The target is an archaeal protein containing a type IV pilin N-terminal domain, and the sequence used here may be just one domain of it.

Target sequence: MEGQEHENMTEGLADIVGEIFSIREANIAASIALAVILISGGSNLYNWTQEEYDVAKEAATDDQWLIEFNVSVSTAIHEETWQDEEKKVVEFYMDDFELPDGYLVGEIKVIVKPDADSNGTTLDPIAQCDSIAANILNDGGLTAQWDSEENVLSGQDSSCEWIILKLQTYPGYDGEDFNSSAANEFQALLPWSETGWGEGMLSVEVELDVNTVEEFGPITQDDDEDITIEVEVSGFIASATLIK

The site is a largely helical surface, bordered by loops, that mixes hydrophobic side chains with acidic ones. The binder is a 75-residue miniprotein with two helices joined by a loop.

Starting binder: DEREERRERRREDREAEHRLMRLMSEVQEQINIALVLLERAGDNPSVSITLIGLIVLLSVILYQLKRAYRRIRAR

Co-folded model of the target and the binder:
Amino acid sequence: MEGQEHENMTEGLADIVGEIFSIREANIAASIALAVILISGGSNLYNWTQEEYDVAKEAATDDQWLIEFNVSVSTAIHEETWQDEEKKVVEFYMDDFELPDGYLVGEIKVIVKPDADSNGTTLDPIAQCDSIAANILNDGGLTAQWDSEENVLSGQDSSCEWIILKLQTYPGYDGEDFNSSAANEFQALLPWSETGWGEGMLSVEVELDVNTVEEFGPITQDDDEDITIEVEVSGFIASATLIK
Amino acid sequence: DEREERRERRREDREAEHRLMRLMSEVQEQINIALVLLERAGDNPSVSITLIGLIVLLSVILYQLKRAYRRIRAR
């Protein structure tokens, strides 16, 4: 018995046999049946199987499976005031995001939103949008696909629009359905069951540079801004459907 | 730290889930192969009886693996 999930079988043979097989006559019959199967069939099965196994394996494998992803999004919001030329790092612990049981972290989206009131407070006809720069930092040990071409790890905006950053977390995950060749459902799902991705701490760096048109005047117009950082953690669970 | 302990336990559970998924994949594959072999065995009763026994054994193993998998995923 080489299964690690059955380590109790190695602690005491008499105890294990007594607990698992309490009917002596059935155990003896099962043992005899197994012995007969092994002796009478073993040589013939071995020879026959060597000739037929590869053909049977090919016939039993390479079914096509439609892989679909069910998605659940967990969101965290952080609102804080930045001062002019201030650069701050906001930390988000991945353990604080709740996903349904069995869901794995697929990707992280960070949305940095400027203060809604700063773009066109009603009585200031010269108001301009502040310059906001945002970065996702790889400094918290977050397990993710940091080298992915799909990532958007930095952004800057001076137009009072949202800055949207993206970090691919699970290898190869893009949320799109696709066909996969596999011998069975579990084999089709196995690439989408790897653990360890999306663990750690997400660091978001935001810097504010206040734009003022009247730098030569004695009064600076607006030297701070409330910035909202929204982190969306997209979790997925894969399902496989046989395609004939 | 309770946060670190909780993170460690979830990681251990997910690793066990992945290992069980791998085992279930392998057992299911062998069952499927055995079923094809049984179909190809034709009228050979010695081979057919042995394959049926193997299929039953592997099916019981798969059932136990699925039960363990569901228990871990429900945590």

All structures and binding effects here are calculated estimates that only experiment could confirm. Each variant is made from the baseline, the best design up to that point, and compared with it. Mutated positions always belong to the binder.

Variant 1 changes H to A at position 18 and V to Y at position 36, both in the first helix. The starting design cannot be placed reliably on the target, so neither old residue has known partners. The variant comes out behind in the prediction. Its placement is just as uncertain, leaving no contacts to explain the result, and the starting design remains the baseline.

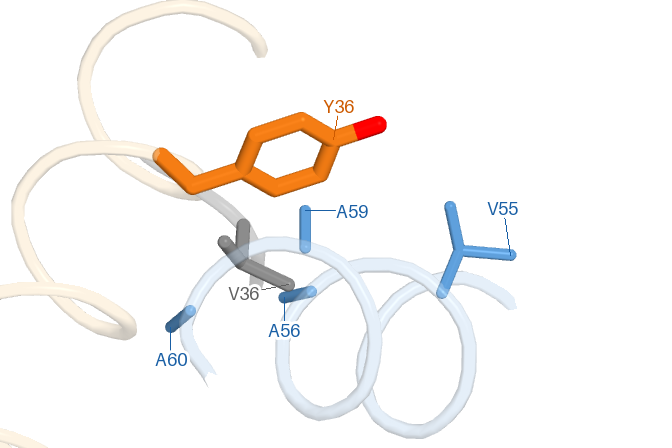
V to Y at binder position 36 near target V55, A56, A59 and A60, with the old side chain in gray, the new one in orange and target residues in blue. Only one of the repeated predictions is pictured each time, with dashes for its possible hydrogen bonds; only those that persist from model to model count as bonds in the text.

Variant 2 changes R to S at position 14, L to R at 20 and M to T at 21 in the first helix, plus R to Y at 73 in the second. Again the old contacts are unknown. Predicted affinity falls, and the mutations are dropped. Replacing two hydrophobic residues with polar ones may remove useful surface, but there is still no dependable complex to check this against.

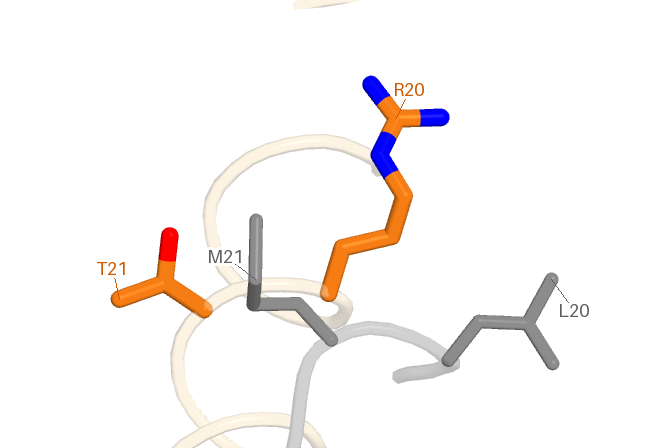
L to R at binder position 20 and M to T at 21, with the old binder laid onto the new pose and no target residue close enough to draw.

Variant 3 has a single mutation, S to A at position 25, a first-helix residue with no established partner. The modelled interaction gets much stronger, and this becomes the baseline. The binder now has a defined position, with A25 against target F186 and Q187 and its backbone hydrogen-bonded to target N184. Alanine favors helix formation more than serine does and has no hydroxyl to bury, which probably suits such a close approach.

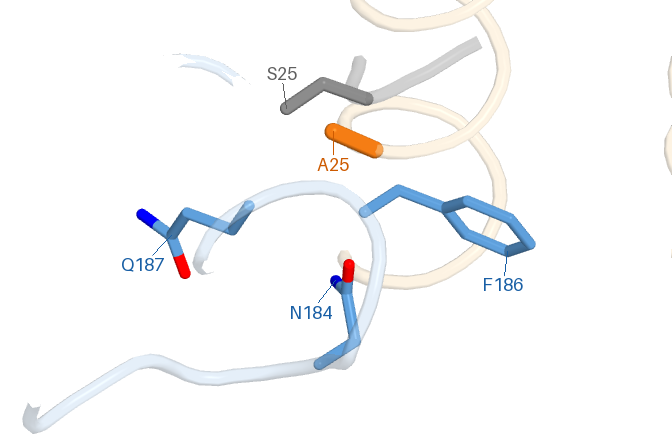
S to A at binder position 25, with target N184, F186 and Q187.

Variant 4 changes L to M at position 37 and A to R at 41. L37, late in the first helix, lies against target W48, E52, Y53 and A56, while A41 in the loop touches target W48. The pair is predicted to improve binding and is carried forward. M37 keeps the leucine's partners except W48. R41 still meets that tryptophan and adds a salt bridge to target E52, although binder R7 loses its bridge to target D96. The new charge pair is a plausible contributor, but the two mutations cannot be separated.

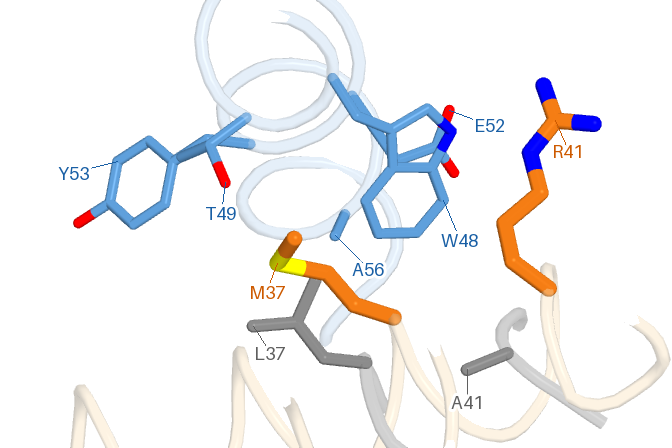
L to M at binder position 37 and A to R at 41, with target W48, T49, E52, Y53 and A56.

Variant 5 changes E to M at position 17 and Q to E at 30 in the first helix, and V to R at 47 and A to Y at 68 in the second. E17 has no regular partner, Q30 hydrogen-bonds to target Y53, V47 touches target W48, and A68 only grazes target E19. Predicted affinity rises, and all four enter the baseline. M17 brushes target G102, E30 keeps the hydrogen bond and also rests against Y53, R47 spans target L45 and W48, and Y68 covers target I16 and E19. Binder L57, Q64 and L65 gain contacts too, so a better-seated second helix may explain the shared gain.

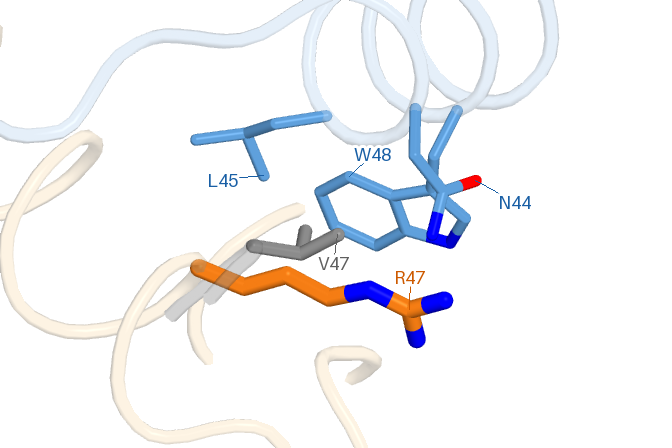
V to R at binder position 47, with target N44, L45 and W48.

Variant 6 changes R to L at position 14 and R to M at 73. R14 rests against target T195, and R73, near the binder's end, lightly contacts target D101, G102 and I237. The modelled interaction gets much weaker, with no reliable placement left, and the variant is discarded. Losing two positive charges could be costly against an acidic target, though this comparison cannot say which matters more.

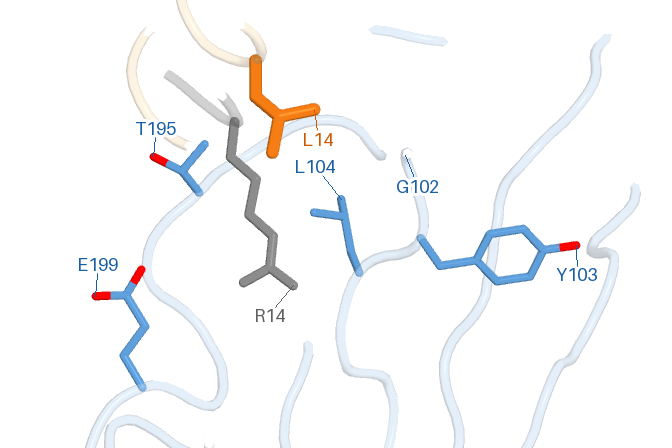
R to L at binder position 14, laid onto the earlier design's pose, with target G102, Y103, L104, T195 and E199.

Variant 7 changes E to R at position 12, which has no regular partner, and V to A at 60, where the second helix meets target A26. Predicted affinity is essentially unchanged, and the baseline stays. Neither new residue holds a lasting contact, suggesting that the valine's contact with A26 is dispensable.

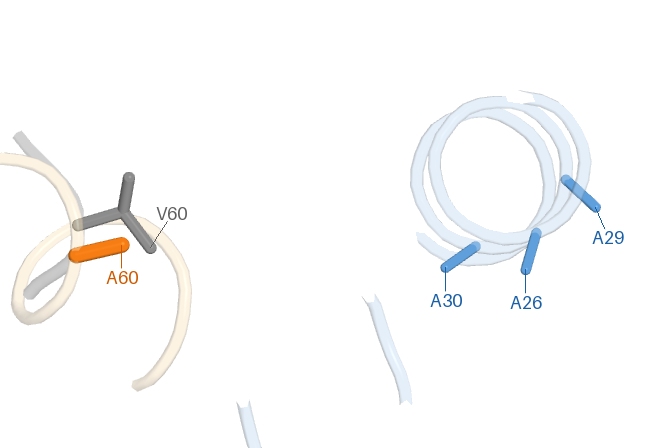
V to A at binder position 60, with target A26, A29 and A30.

Variant 8 changes M to I at position 24, I to V at 33, L to F at 65 and A to G at 74. M24 touches target F186, I33 sits against target Y53, A56 and K57, L65 meets target I20, and A74 grazes target D101. This set comes out behind in the prediction and is not kept. The first three positions keep their partners, while G74 loses its light contact. Elsewhere, binder M21 and Q28 lose touch with target L190 and F186, respectively. Even conservative substitutions may therefore loosen the fit of their neighbors.

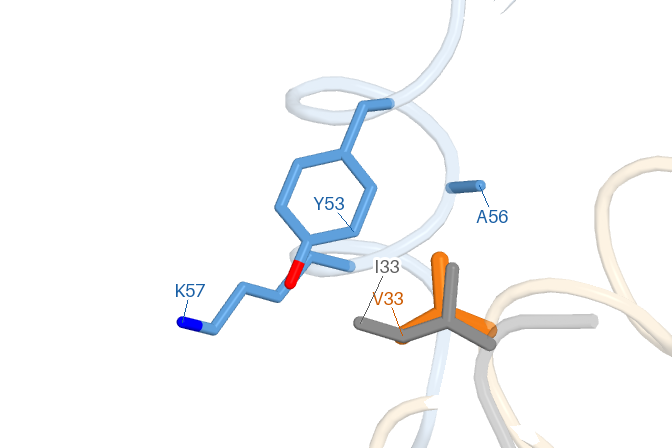
I to V at binder position 33, with target Y53, A56 and K57.

Variant 9 changes R to N at position 3, L to F at 23, A to Q at 25 and K to F at 66. R3 forms a salt bridge with target D96, L23 touches target I16, and both A25 and K66 lie against target F186. The combination is predicted to impair binding severely and is dropped. The binder no longer settles in a definite position. Glutamine may be too large where alanine sits so close to the target, though the lost salt bridge or either phenylalanine could also contribute.

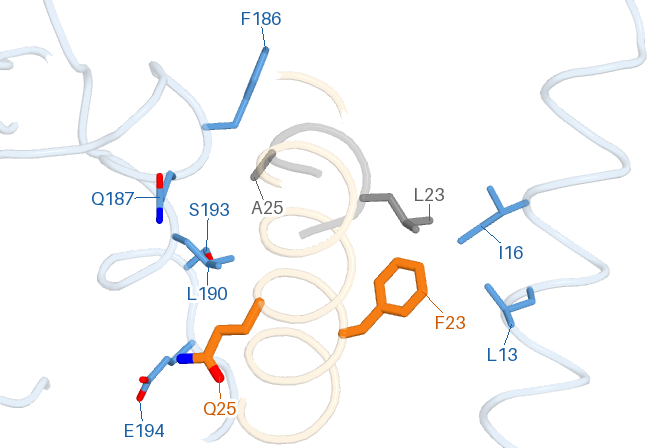
A to Q at binder position 25 and L to F at 23, laid onto the earlier design's pose, with target residues including L13, I16, F186, Q187 and L190.

Variant 10 changes M to H at position 37 and Y to I at 68. M37 currently contacts target T49, E52 and Y53, and Y68 covers target I16 and E19. Predicted affinity falls, so the baseline stands. H37 hydrogen-bonds to E52 and touches target W48 and A56, but leaves T49 and Y53. I68 holds no lasting contact, and binder R40 loses its salt bridge to E52. The new hydrogen bond apparently cannot make up for these losses.

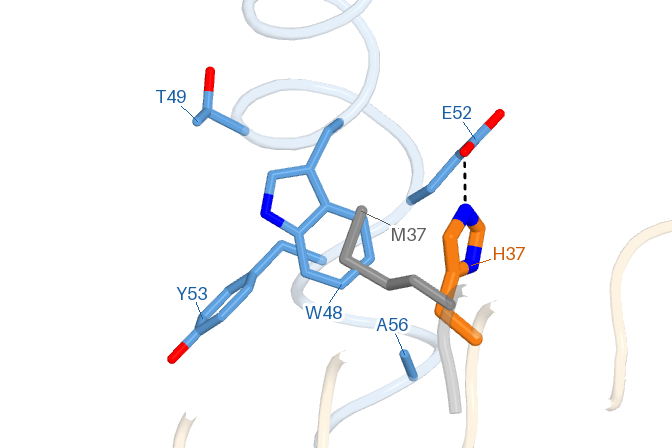
M to H at binder position 37, with target W48, T49, E52, Y53 and A56.

Variant 11 changes R to D at position 67 and Y to K at 68. R67 forms a salt bridge with target E19 and touches target I23, while Y68 lies over target I16 and E19. The two designs come out level in the prediction, and the baseline is retained. D67 keeps the I23 contact, and K68 takes over the bridge to E19. The positive charge has moved one position along the helix, which probably compensates for losing the arginine.

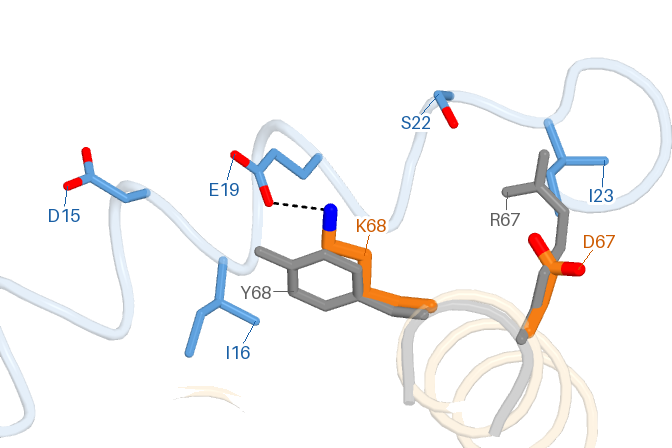
R to D at binder position 67 and Y to K at 68, with target D15, I16, E19, S22 and I23.

Variant 12 changes R to G at position 7, A to I at 16, I to T at 49 and L to Y at 65. R7 touches target D95, A16 has no regular partner, I49 meets target S40, and L65 contacts target I20. The modelled interaction gets stronger, giving a new baseline. G7 only skims D95, but binder R11 now forms a salt bridge with it. Binder I16 grazes the target's own I16, T49 stays against S40, and Y65 reaches both target I16 and I20. Wider coverage of these isoleucines may help, though no mutation is tested alone.

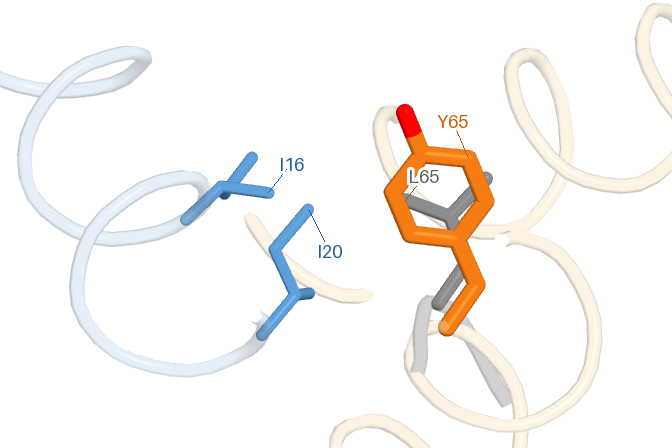
L to Y at binder position 65, with target I16 and I20.

Variant 13 changes R to H at position 3, R to H at 14, H to K at 18 and V to F at 60. R3 pairs with target D96, and R14 now hydrogen-bonds to the backbone of target Y103 and touches target L104. H18 hydrogen-bonds to both the side chain and backbone of target S193, and V60 meets target A26. These mutations are predicted to impair binding and are left behind. The binder shifts, H3 makes a hydrogen bond in place of the salt bridge, and H14 loses the bond to Y103. K18 trades S193 for a salt bridge with target E194, while F60 only brushes target N27 and S31. The original hydrogen bonds may position the helix better than the new charge pair does.

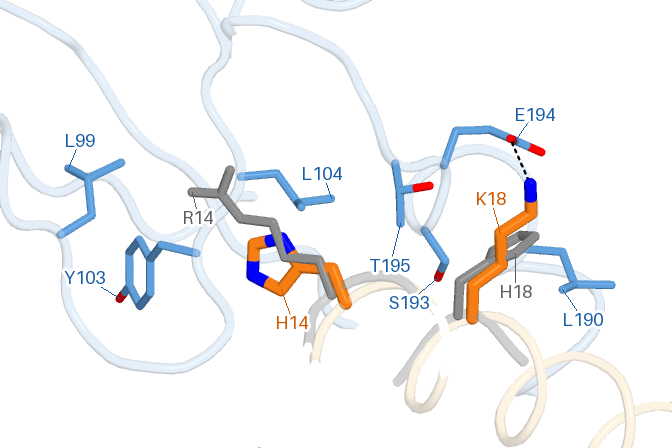
H to K at binder position 18 and R to H at 14, with target residues including Y103, L104, S193, E194 and T195.

Variant 14 changes A to L at position 25, N to I at 44, S to H at 46 and Y to K at 68. A25 nestles against target F186 and Q187, N44 in the loop has no regular partner, S46 hydrogen-bonds to the backbone of target S40, and Y68 covers target I16 and E19. Predicted affinity falls sharply, no trustworthy placement remains, and the variant is dropped. K68 was tolerated in variant 11, albeit beside D67. Suspicion falls more on position 25, where a larger residue again accompanies a collapse, although the other mutations are not excluded.

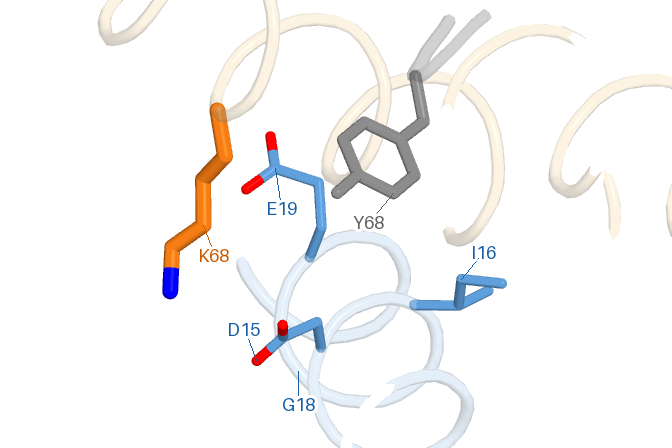
Y to K at binder position 68, laid onto the earlier design's pose, with target D15, I16, G18 and E19.

Variant 15 changes R to L at position 14 and L to I at 54. R14 contacts target L104 and the backbone of Y103, and L54 in the second helix rests on target I37. The variant comes out far behind in the prediction and is set aside. As in variant 6, leucine at 14 coincides with the loss of a defined complex. It offers neither charge nor a side-chain hydrogen bond, making it a likelier cause than the modest change at 54.

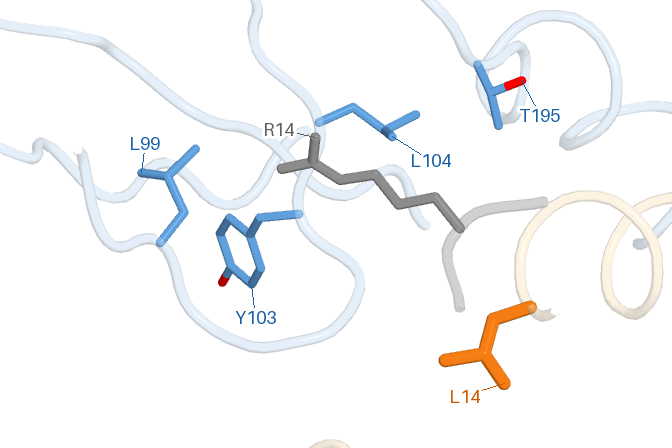
R to L at binder position 14, laid onto the earlier design's pose, with target L99, Y103, L104 and T195.

Variant 16 changes E to R at position 4, which has no regular partner, and R to M at 73, which touches target I237. The modelled interaction is about as strong as before, and the baseline is unchanged. R4 finds no lasting partner, and M73 keeps the I237 contact. Since methionine is tolerated here, position 14 becomes the more probable source of the loss in variant 6.

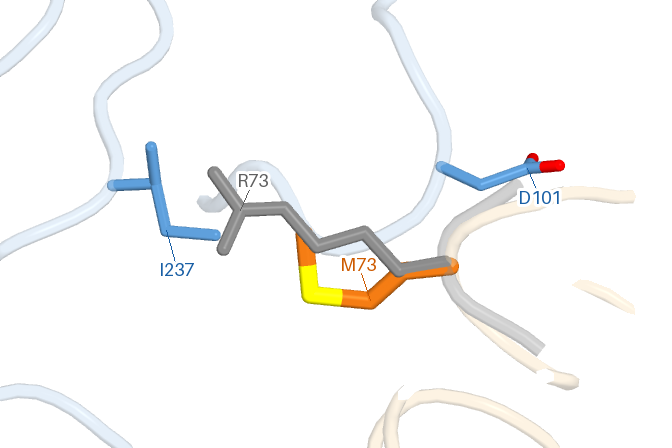
R to M at binder position 73, with target D101 and I237.

The best design overall is variant 12, which also carries the mutations of variants 3, 4 and 5. It comes out far ahead of the start in the prediction, with a confidently modelled interface.

Final binder: DEREERGERRREDREIMHRLMRLMAEVQEEINIALVMLERRGDNPSRSTTLIGLIVLLSVILYQYKRYYRRIRAR

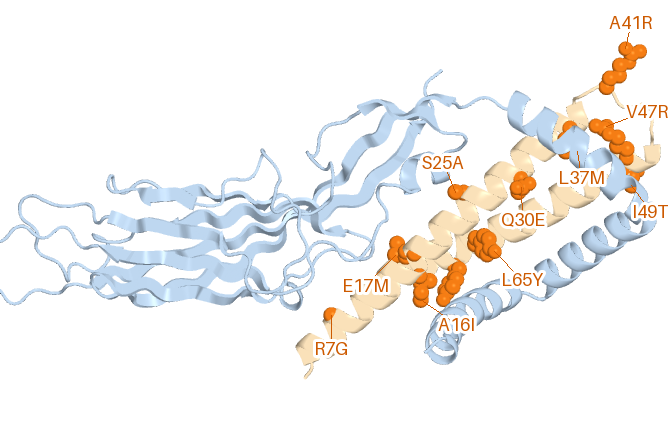
The whole final complex, with the target in pale blue, the binder in pale orange and side chains that differ from the start as orange spheres.

The predictions favor a binder with a small, nonpolar residue at position 25, close against target F186 and Q187. Alanine here is the only improvement traced to a single mutation. Binder M21, M24, Q28, L62 and K66 also surround F186. Hydrophobic contacts continue with I33 and M37 along the target helix bearing Y53 and A56, L54 and L57 on target I37, and Y65 and Y68 over the patch around target I16.

Among polar contacts, the predictions favor arginine at 14 to reach the backbone of target Y103, and histidine at 18 to hydrogen-bond with target S193. Positive side chains suit the target's acidic residues: binder R3 and R11 face D96 and D95, R47 faces E52, and a basic residue at 67 or 68 faces E19. Positions 4, 12 and 73 appear more forgiving. The changes to avoid, judging from variants with several mutations, are a bulky residue at 25, leucine at 14, and trading established packing or hydrogen bonds for an isolated new polar contact.